# Side-chain replacements in an antibody Fv against L-rhamnose mutarotase

A glutamate stands out from a largely nonpolar helical patch on the target, an L-rhamnose mutarotase from Streptomycetaceae. The binder is an antibody Fv modelled over this patch and the nearby loops. All structures and outcomes here are computed predictions, unverified by measurement.

Target sequence: MRVALHTKVRADRVAEYEAAHREVPEELTAAIRAAGVTEWTIWRSGTDLFHLLDVADYPAMIAELEKLPVNTAWQARMAGLLDVAHDYSADGADASLPVVWEL

Starting Fv: VH: EVQLVESGAEVKKPGSSVKVSCKASGGRFNRGAISWVRQAPGQGLEWMGRINLVSGKTRYAQKFQGRVTITADESTSTAYMELSSLRSEDTAVYYCARSLQPFLINLLNYWGQGTTVTVSS VL: QSALTQPASVSGSLGQSVTISCTGTSSNIGKYGGASWYQQHPGKAPNLMIYDTNRASGVSNRFSGSKSGNTASLTISGLQAEDEADYYCSSPARATSLVFGGGTKLTVL

This is the structural model for those sequences.
């Protein structure tokens, strides 16, 4: 299944966010694949981040990653880079964005 | 806007159970997590546990394992915390608190106003 | 017992700065990037102020967070009367667990 997410990076942390994603820990990448993710792409426009995941079962992926220390450490690092306030608005991150059209 | 509205105050006898509700509004329910945090009179905050609203998985603090049950009902946008085998030391204000982030479940950005539970004979 | 140690109280004069410490271990603060900080006024729910070294939305720039090793710190500069409150730090303790410090009462003189 495909899952689309919208997040925001803090305006003063864009370079740091991109640098962190050039060196994602191999243990985390392996865990993401083991959780059933076959594709995960993040696009940036200004401070907006758009995610597209191809994952077998998104709730199950969340359950598997949630319990892993490497993911908890990564998410703590991301908390310092992301605009957390945006994620609590109507335009913030969601379990998935609604599909409007599909070829 | 995100809001959490908790159920009203309760007076309970030792040995009974209490179930506190936390109705969420403002956006989709099935995102992030809801934690339950209690505060005894004159005491600090104590994390009891959490439900991840995306995965449905729960985690409980060791102190409450076996006595606490946290559930959620998407159809009513409501989370619940049930604490069994009540004793006087369980007298506290019980807060629900919410993270909207699927992966940043430790950030408790939104809080209910708290539910006072008094355990007395 | 709390895994995170905070002083029971701190005080400062109007316009001054104070720092509240939160000492954990390599299994919480030292592992998970720092602490979150919550402000609680009497009779009110806690309010998120800081996560790691970042201010929550709408929080004054007088509040800042830092970390050194297993210790996180909250610094409040330019103290105002409204800053008088209880302050709690928190950290992940295991992959999916959260712990709070014992709390610090800030008195503004």
């Amino acid at each position: 299944m495909r899952v689309a997410l919208h997040t925001k990076v803090r305006a003063d942390r864009v370079a740091e966010y991109e640098a962190a994603h050039r060196e994602v820990p191999e243990e985390l990448t392996a865990a993401i694949r083991a959780a059933g993710v076959t594709e995960w792409t993040i696009w940036r426009s200004g401070t907006d981040l758009f995610h597209l995941l191809d994952v077998a079962d998104y709730p199950a992926m969340i359950a598997e990653l949630e319990k892993l220390p490497v993911n908890t450490a990564w998410q703590a690092r991301m908390a310092g880079l992301l605009d957390v306030a945006h994620d609590y608005s109507a335009d913030g991150a969601d379990a998935s964005l609604p599909v409007v059209w599909e070829l | 806007e995100v809001q959490l509205v908790e159920s009203g105050a309760e007076v309970k006898k030792p040995g009974s159970s209490v179930k506190v509700s936390c109705k969420a509004s403002g956006g989709r329910f099935n995102r992030g997590a809801i934690s339950w945090v209690r505060q005894a009179p004159g005491q600090g905050l104590e994390w009891m546990g959490r439900i991840n609203l995306v995965s449905g998985k729960t985690r409980y603090a060791q102190k409450f394992q076996g006595r606490v049950t946290i559930t959620a009902d998407e159809s009513t946008s409501t989370a619940y915390m049930e604490l069994s085998s009540l004793r006087s030391e369980d007298t506290a204000v019980y807060y629900c608190a919410r993270s909207l982030q699927p992966f940043l479940i430790n950030l408790l950005n939104y809080w209910g106003q708290g539910t006072t539970v008094t355990v007395s004979s | 017992q709390s895994a995170l140690t905070q002083p029971a109280s701190v005080s400062g004069s109007l316009g001054q700065s104070v720092t509240i410490s939160c000492t954990g271990t390599s299994s919480n603060i030292g592992k998970y990037g720092g602490a979150s900080w919550y402000q609680q006024h009497p009779g009110k729910a806690p309010n998120l102020m800081i996560y790691d070294t970042n201010r929550a939305s709408g929080v004054s720039n007088r509040f800042s967070g830092s970390k050194s090793g297993n210790t996180a710190s909250l610094t409040i500069s330019g103290l105002q009367a409204e800053d008088e409150a209880d302050y709690y730090c928190s950290s992940p303790a295991r992959a999916t667990s959260l712990v709070f410090g014992g709390g610090t009462k800030l008195t503004v003189l």

Binder residues carry HC (heavy chain) or LC (light chain), and residues without a prefix belong to the target. Numbering is sequential along each chain.

The glutamate is E66, which initially forms a salt bridge with HC R50 and a hydrogen bond with HC N52. Each mutant is made from, and compared with, the incumbent: the best design so far.

## 1. HC R31T

HC R31T appears beneficial to predicted binding. The CDR-H1 arginine hydrogen-bonds to the backbone of S89 and lies against D94, whereas threonine rests on A95. Elsewhere, HC N52 stops packing against E66 but keeps its hydrogen bond. A short side chain may fit this target loop more easily than a long, flexible one. The replacement is carried forward.

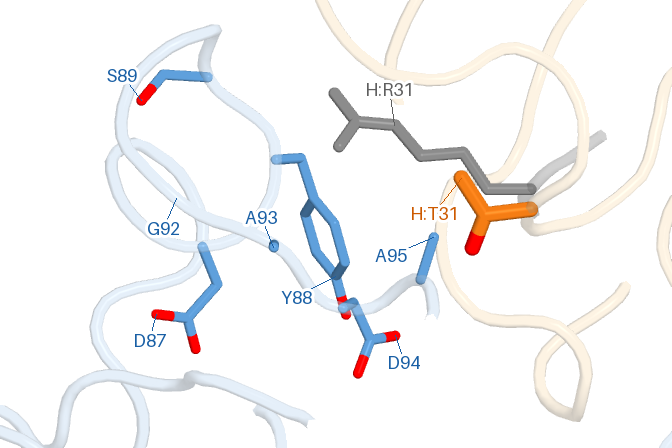
HC R31T, with the old side chain in gray, the new one in orange and target residues, including S89, D94 and A95, in blue. The close-ups each come from a single predicted structure, whose polar contacts are dashed; some don't hold up in repeat predictions, and the text doesn't count them.

## 2. HC N52H

HC N52H probably impairs binding severely, according to the model. The CDR-H2 asparagine hydrogen-bonds to E66, and a bulkier imidazole may be unable to reproduce that geometry. The mutant cannot be placed reliably on the target, so its contacts are unknown. Asparagine stays.

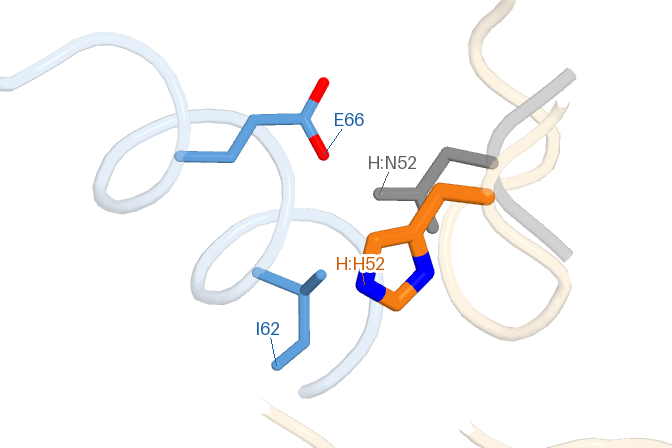
HC N52H beside target I62 and E66.

## 3. HC F103Y

When HC F103Y is introduced, the modelled complex is far weaker. This CDR-H3 phenylalanine nestles among I62, L65, E66 and Q75. Tyrosine adds only a hydroxyl, which may lack room or a hydrogen-bond partner here, although the mutant's position is too uncertain to confirm this. The incumbent stands.

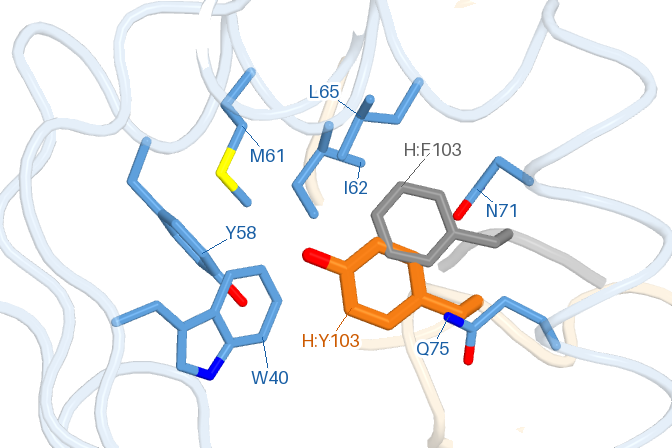
HC F103Y with target residues including M61, I62, L65 and Q75.

## 4. HC P102K

Predicted affinity after HC P102K stands far below that of the incumbent. The CDR-H3 proline contacts I62, while the lysine mutant yields no dependable binding geometry. Losing proline's backbone constraint and putting a charge beside a nonpolar residue are both plausible costs. Proline is retained.

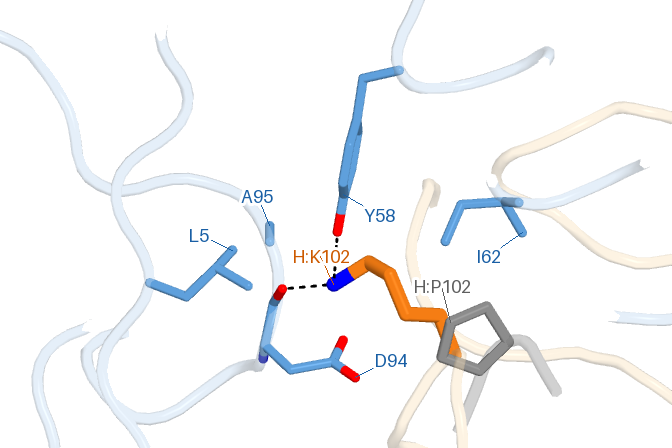
HC P102K near target Y58, I62 and D94.

## 5. HC L100Y

HC L100Y leaves the binder's predicted hold on the target about as it was. The CDR-H3 leucine only grazes Y88 and D94, whereas tyrosine packs against Y88 and A95 and hydrogen-bonds to D94.

The binder also shifts. HC R28 gains packing and a salt bridge with D94, and the HC E1 backbone bonds to S89, but HC P102 leaves I62 and HC F103 leaves L65 and E66. Gains on the loop may cancel losses on the helix. The replacement is not kept.

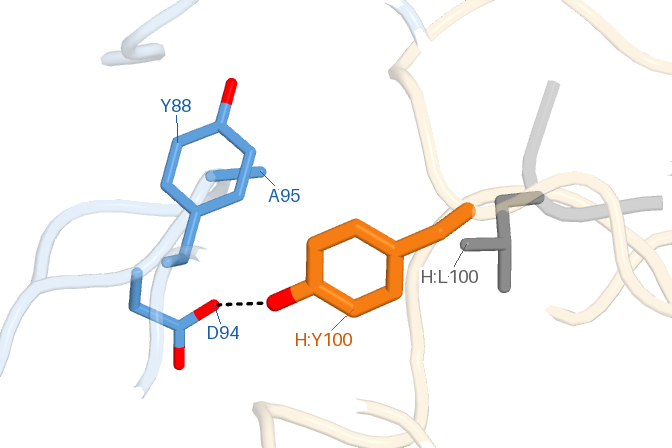
HC L100Y with target Y88, D94 and A95.

## 6. HC N106F

HC N106F appears to benefit binding in the model. The CDR-H3 asparagine has no consistent target contact, while phenylalanine reaches T72. The binder moves, bringing HC R28 against D94, HC Q101 against V84 and HC F103 against L5. HC P102 releases I62, and HC F103 releases L65 and E66. Covering helical surface with a nonpolar ring plausibly helps, though the movement may also contribute. This mutant becomes the incumbent.

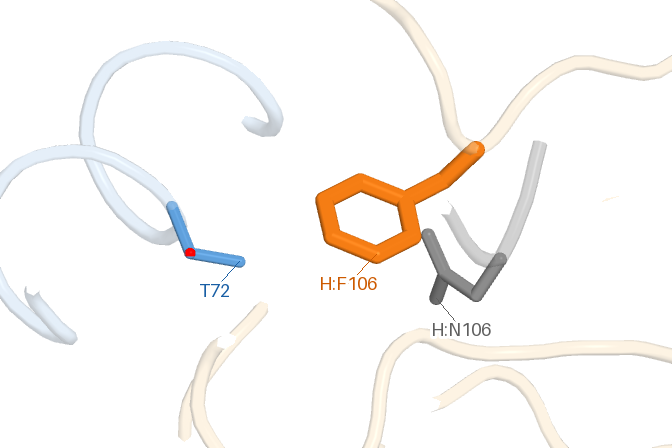
HC N106F beside target T72.

## 7. HC F103Y

HC F103Y, now in the presence of HC F106, probably causes a large loss of predicted binding. Phenylalanine here contacts L5, W40, M61, I62 and Q75. Tyrosine instead lies against H51 and makes a backbone hydrogen bond to Q75, and LC A95 loses P69. The hydroxyl seems to keep the ring out of its hydrophobic niche, consistent with mutant 3. Phenylalanine stays.

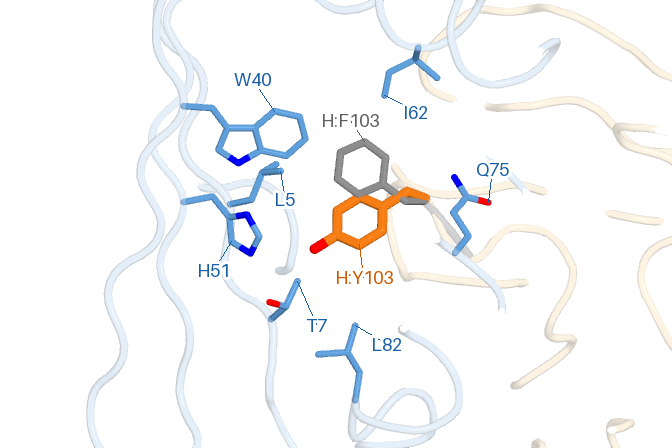
HC F103Y among target L5, W40, H51, I62 and Q75.

## 8. HC Q101G

With HC Q101G introduced, the predicted complex is much weaker. The CDR-H3 glutamine rests on V84 and hydrogen-bonds to Y88, while glycine offers only a backbone bond to D94. HC L100 gains contact with Y88, but HC R28 loses its packing and backbone bond with D94, and HC N109 its bond to the V84 backbone. Glycine may loosen CDR-H3 as well as removing a side chain. It is not adopted.

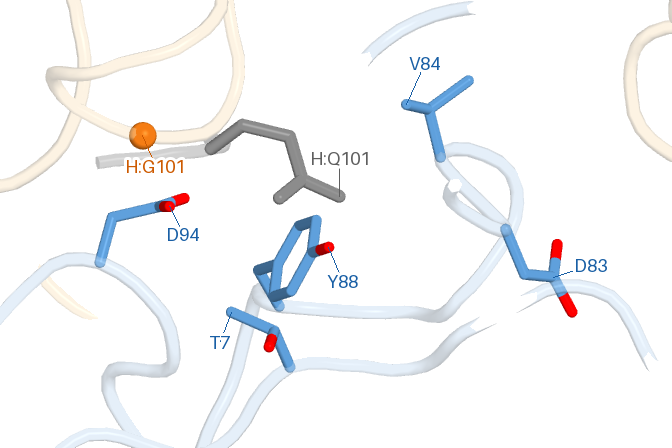
HC Q101G with target V84, Y88 and D94.

## 9. HC F103H

Computed affinity after HC F103H falls far below the incumbent's. Histidine keeps the contact with Q75 but gives up L5, W40, M61 and I62. HC Q101 also leaves V84 and LC D52 leaves G80, while LC S57 meets A85. As with tyrosine, a more polar ring seems poorly suited to this hydrophobic site. The incumbent is unchanged.

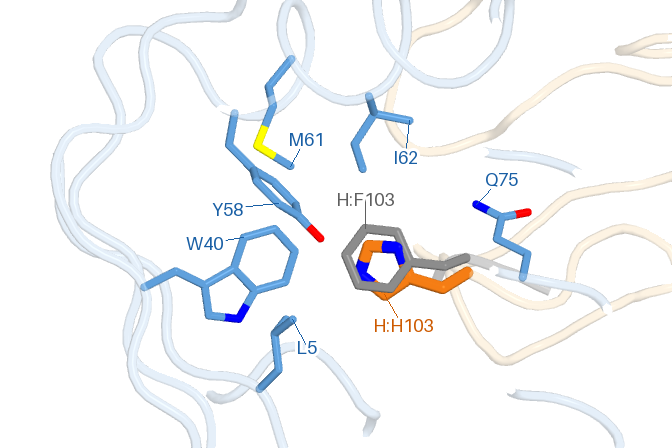
HC F103H among target L5, W40, M61, I62 and Q75.

## 10. HC R50K

HC R50K leaves the modelled hold on the target looser. Both side chains form the salt bridge from CDR-H2 to E66, but with lysine, HC L104 loses V84, LC D52 loses G80 and LC T96 loses K67. Charge alone seems insufficient, and arginine's longer reach and flat guanidinium may help position the rest of the interface. Arginine is retained.

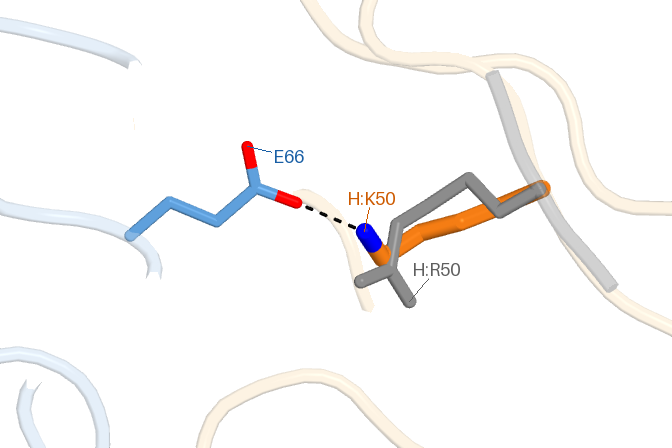
HC R50K beside target E66.

## 11. LC G34F

LC G34F appears favorable for predicted binding. The CDR-L1 glycine makes no lasting contact, whereas phenylalanine covers A76 and A79. LC N54 stops packing against G80. Alanines a helical turn apart offer a low, nonpolar surface that probably suits a broad ring. The replacement joins the incumbent.

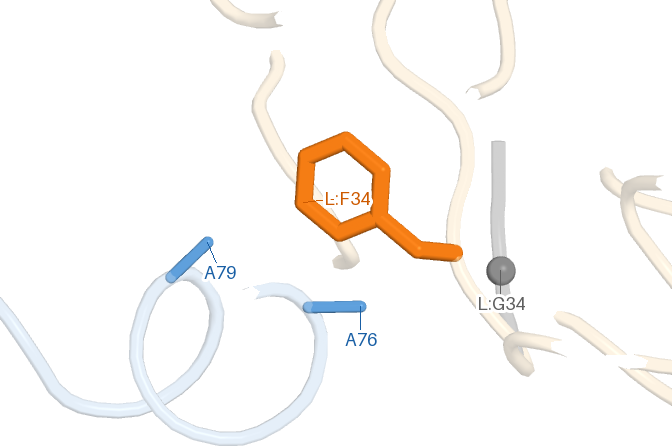
LC G34F with target A76 and A79.

## 12. HC I105W

HC I105W probably improves binding, as modelled. The CDR-H3 isoleucine lies against E66, while tryptophan rests on T72. HC P102 regains I62, HC F103 trades L5 and W40 for L65 and E66, and HC Q101 leaves V84. The large indole may help both by covering T72 and by settling the loop against the helices. It is carried forward.

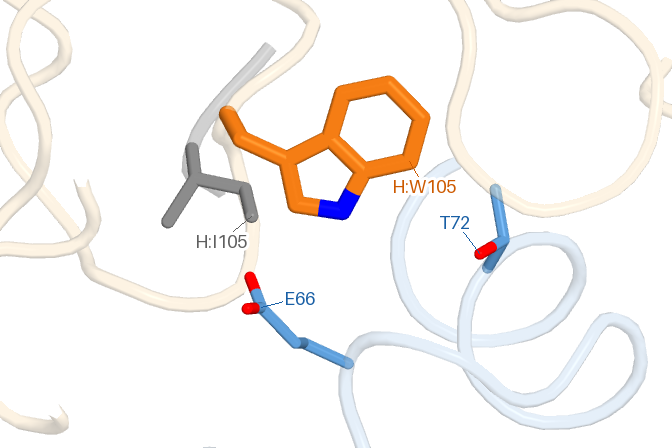
HC I105W with target E66 and T72.

## 13. HC F106Q

When HC F106Q is introduced, the computed complex is far weaker. By now the phenylalanine spans Q75, A76 and A79, whereas glutamine merely brushes E66 and T72. HC F103 loses E66, HC L104 loses V84 and HC W105 loses T72. New contacts of HC Q101 with Y88, HC L104 with A76 and LC Y32 with P69 do not compensate. Like the earlier asparagine, a polar amide seems a poor substitute for the ring, which stays.

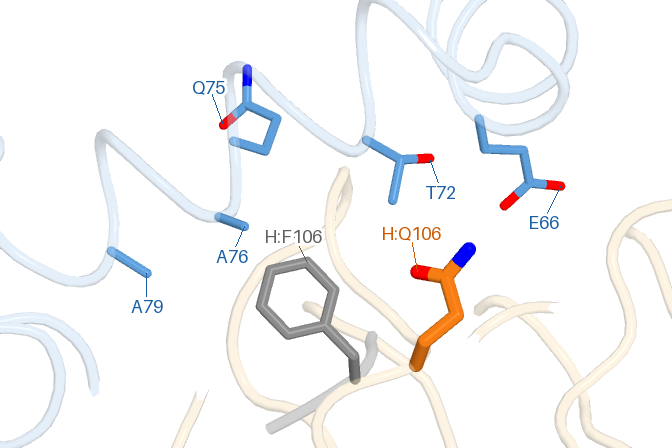
HC F106Q with target E66, T72, Q75, A76 and A79.

## 14. LC S57F

Expected affinity after LC S57F stands roughly level with the incumbent's. The CDR-L2 serine skims A85, while phenylalanine lies against H86, and LC Y51 gains contact with A85. These loop contacts may be too exposed to add much. Serine remains.

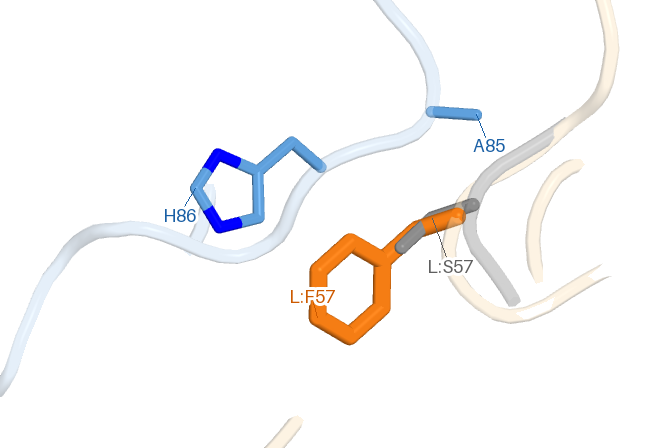
LC S57F beside target A85 and H86.

## 15. LC R55Y

LC R55Y leaves the predicted hold essentially as it was. Arginine and tyrosine alike make only glancing contact with R10 from CDR-L2, which probably explains why removing the charge matters so little. The replacement is not kept.

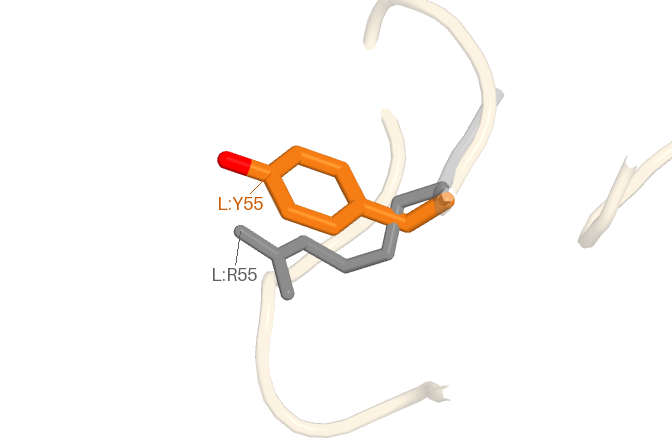
LC R55Y, with no target residue near enough to be drawn.

## 16. HC G27H

HC G27H appears inconsequential for modelled binding. The CDR-H1 glycine sits at the fringe of S89 and D94. Histidine also approaches Y88 and A95 but engages none of them firmly, so it presumably buries little surface. Glycine stays.

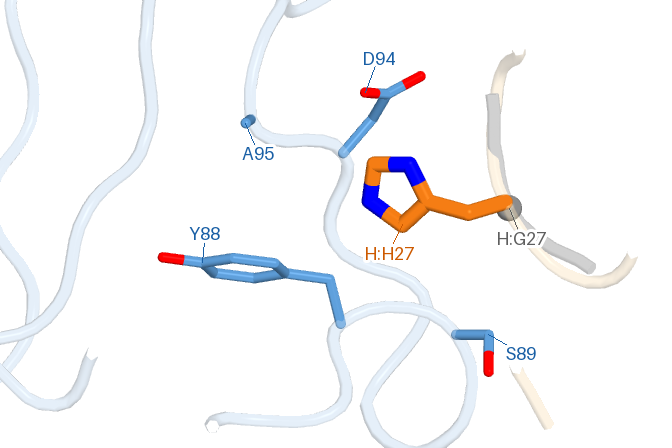
HC G27H near target Y88, S89, D94 and A95.

## 17. LC Y32F

LC Y32F probably makes no real difference to predicted binding. Either CDR-L1 ring lies against T72 and A73, suggesting that the hydroxyl is dispensable here. The incumbent keeps its tyrosine.

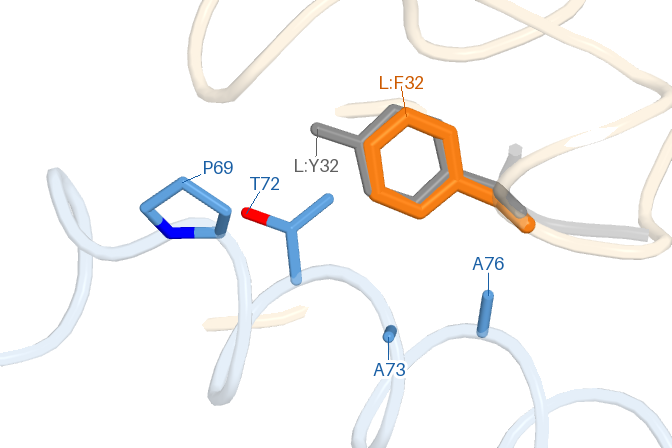
LC Y32F with target P69, T72, A73 and A76.

## The resulting design and the target's preferences

The best design of the series is mutant 12, which carries HC R31T + HC I105W + HC N106F + LC G34F. It is predicted to bind far better than the starting Fv, and its interface is modelled with confidence.

Final Fv: VH: EVQLVESGAEVKKPGSSVKVSCKASGGRFNTGAISWVRQAPGQGLEWMGRINLVSGKTRYAQKFQGRVTITADESTSTAYMELSSLRSEDTAVYYCARSLQPFLWFLLNYWGQGTTVTVSS VL: QSALTQPASVSGSLGQSVTISCTGTSSNIGKYGFASWYQQHPGKAPNLMIYDTNRASGVSNRFSGSKSGNTASLTISGLQAEDEADYYCSSPARATSLVFGGGTKLTVL

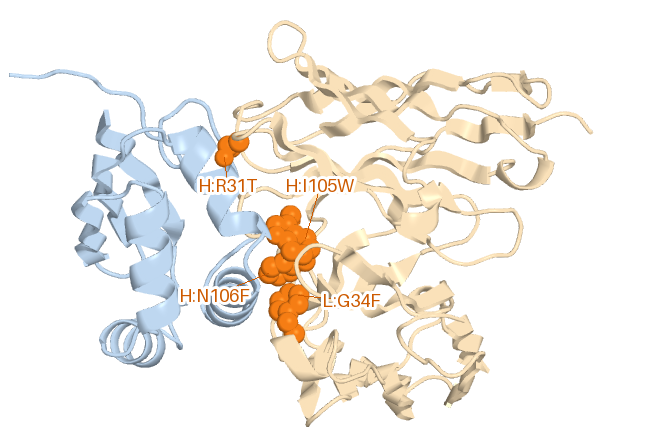
The whole final complex, with the target in pale blue, the binder in pale orange and side chains that differ from the start as orange spheres.

The predictions favor a binder that covers the target's helices with aromatic side chains. Phenylalanine is preferred at HC 103, among M61, I62, L65 and Q75. HC W105 covers T72, while HC F106 and LC F34 share the surface of A76 and A79.

Around this core, they favor HC R50 and HC N52 as the polar partners of E66, and HC Q101 and HC P102 in CDR-H3, possibly because they support its shape. At HC 31, threonine is preferred to arginine.

The predictions argue against polar rings at HC 103, amides at HC 106, glycine at HC 101, lysine at HC 50 or HC 102, and histidine at HC 52. Rings added at HC 27, HC 100, LC 55 and LC 57, which face the target's loops, bring no clear predicted gain. In this series, added aromatic surface helps only where it meets the helical face.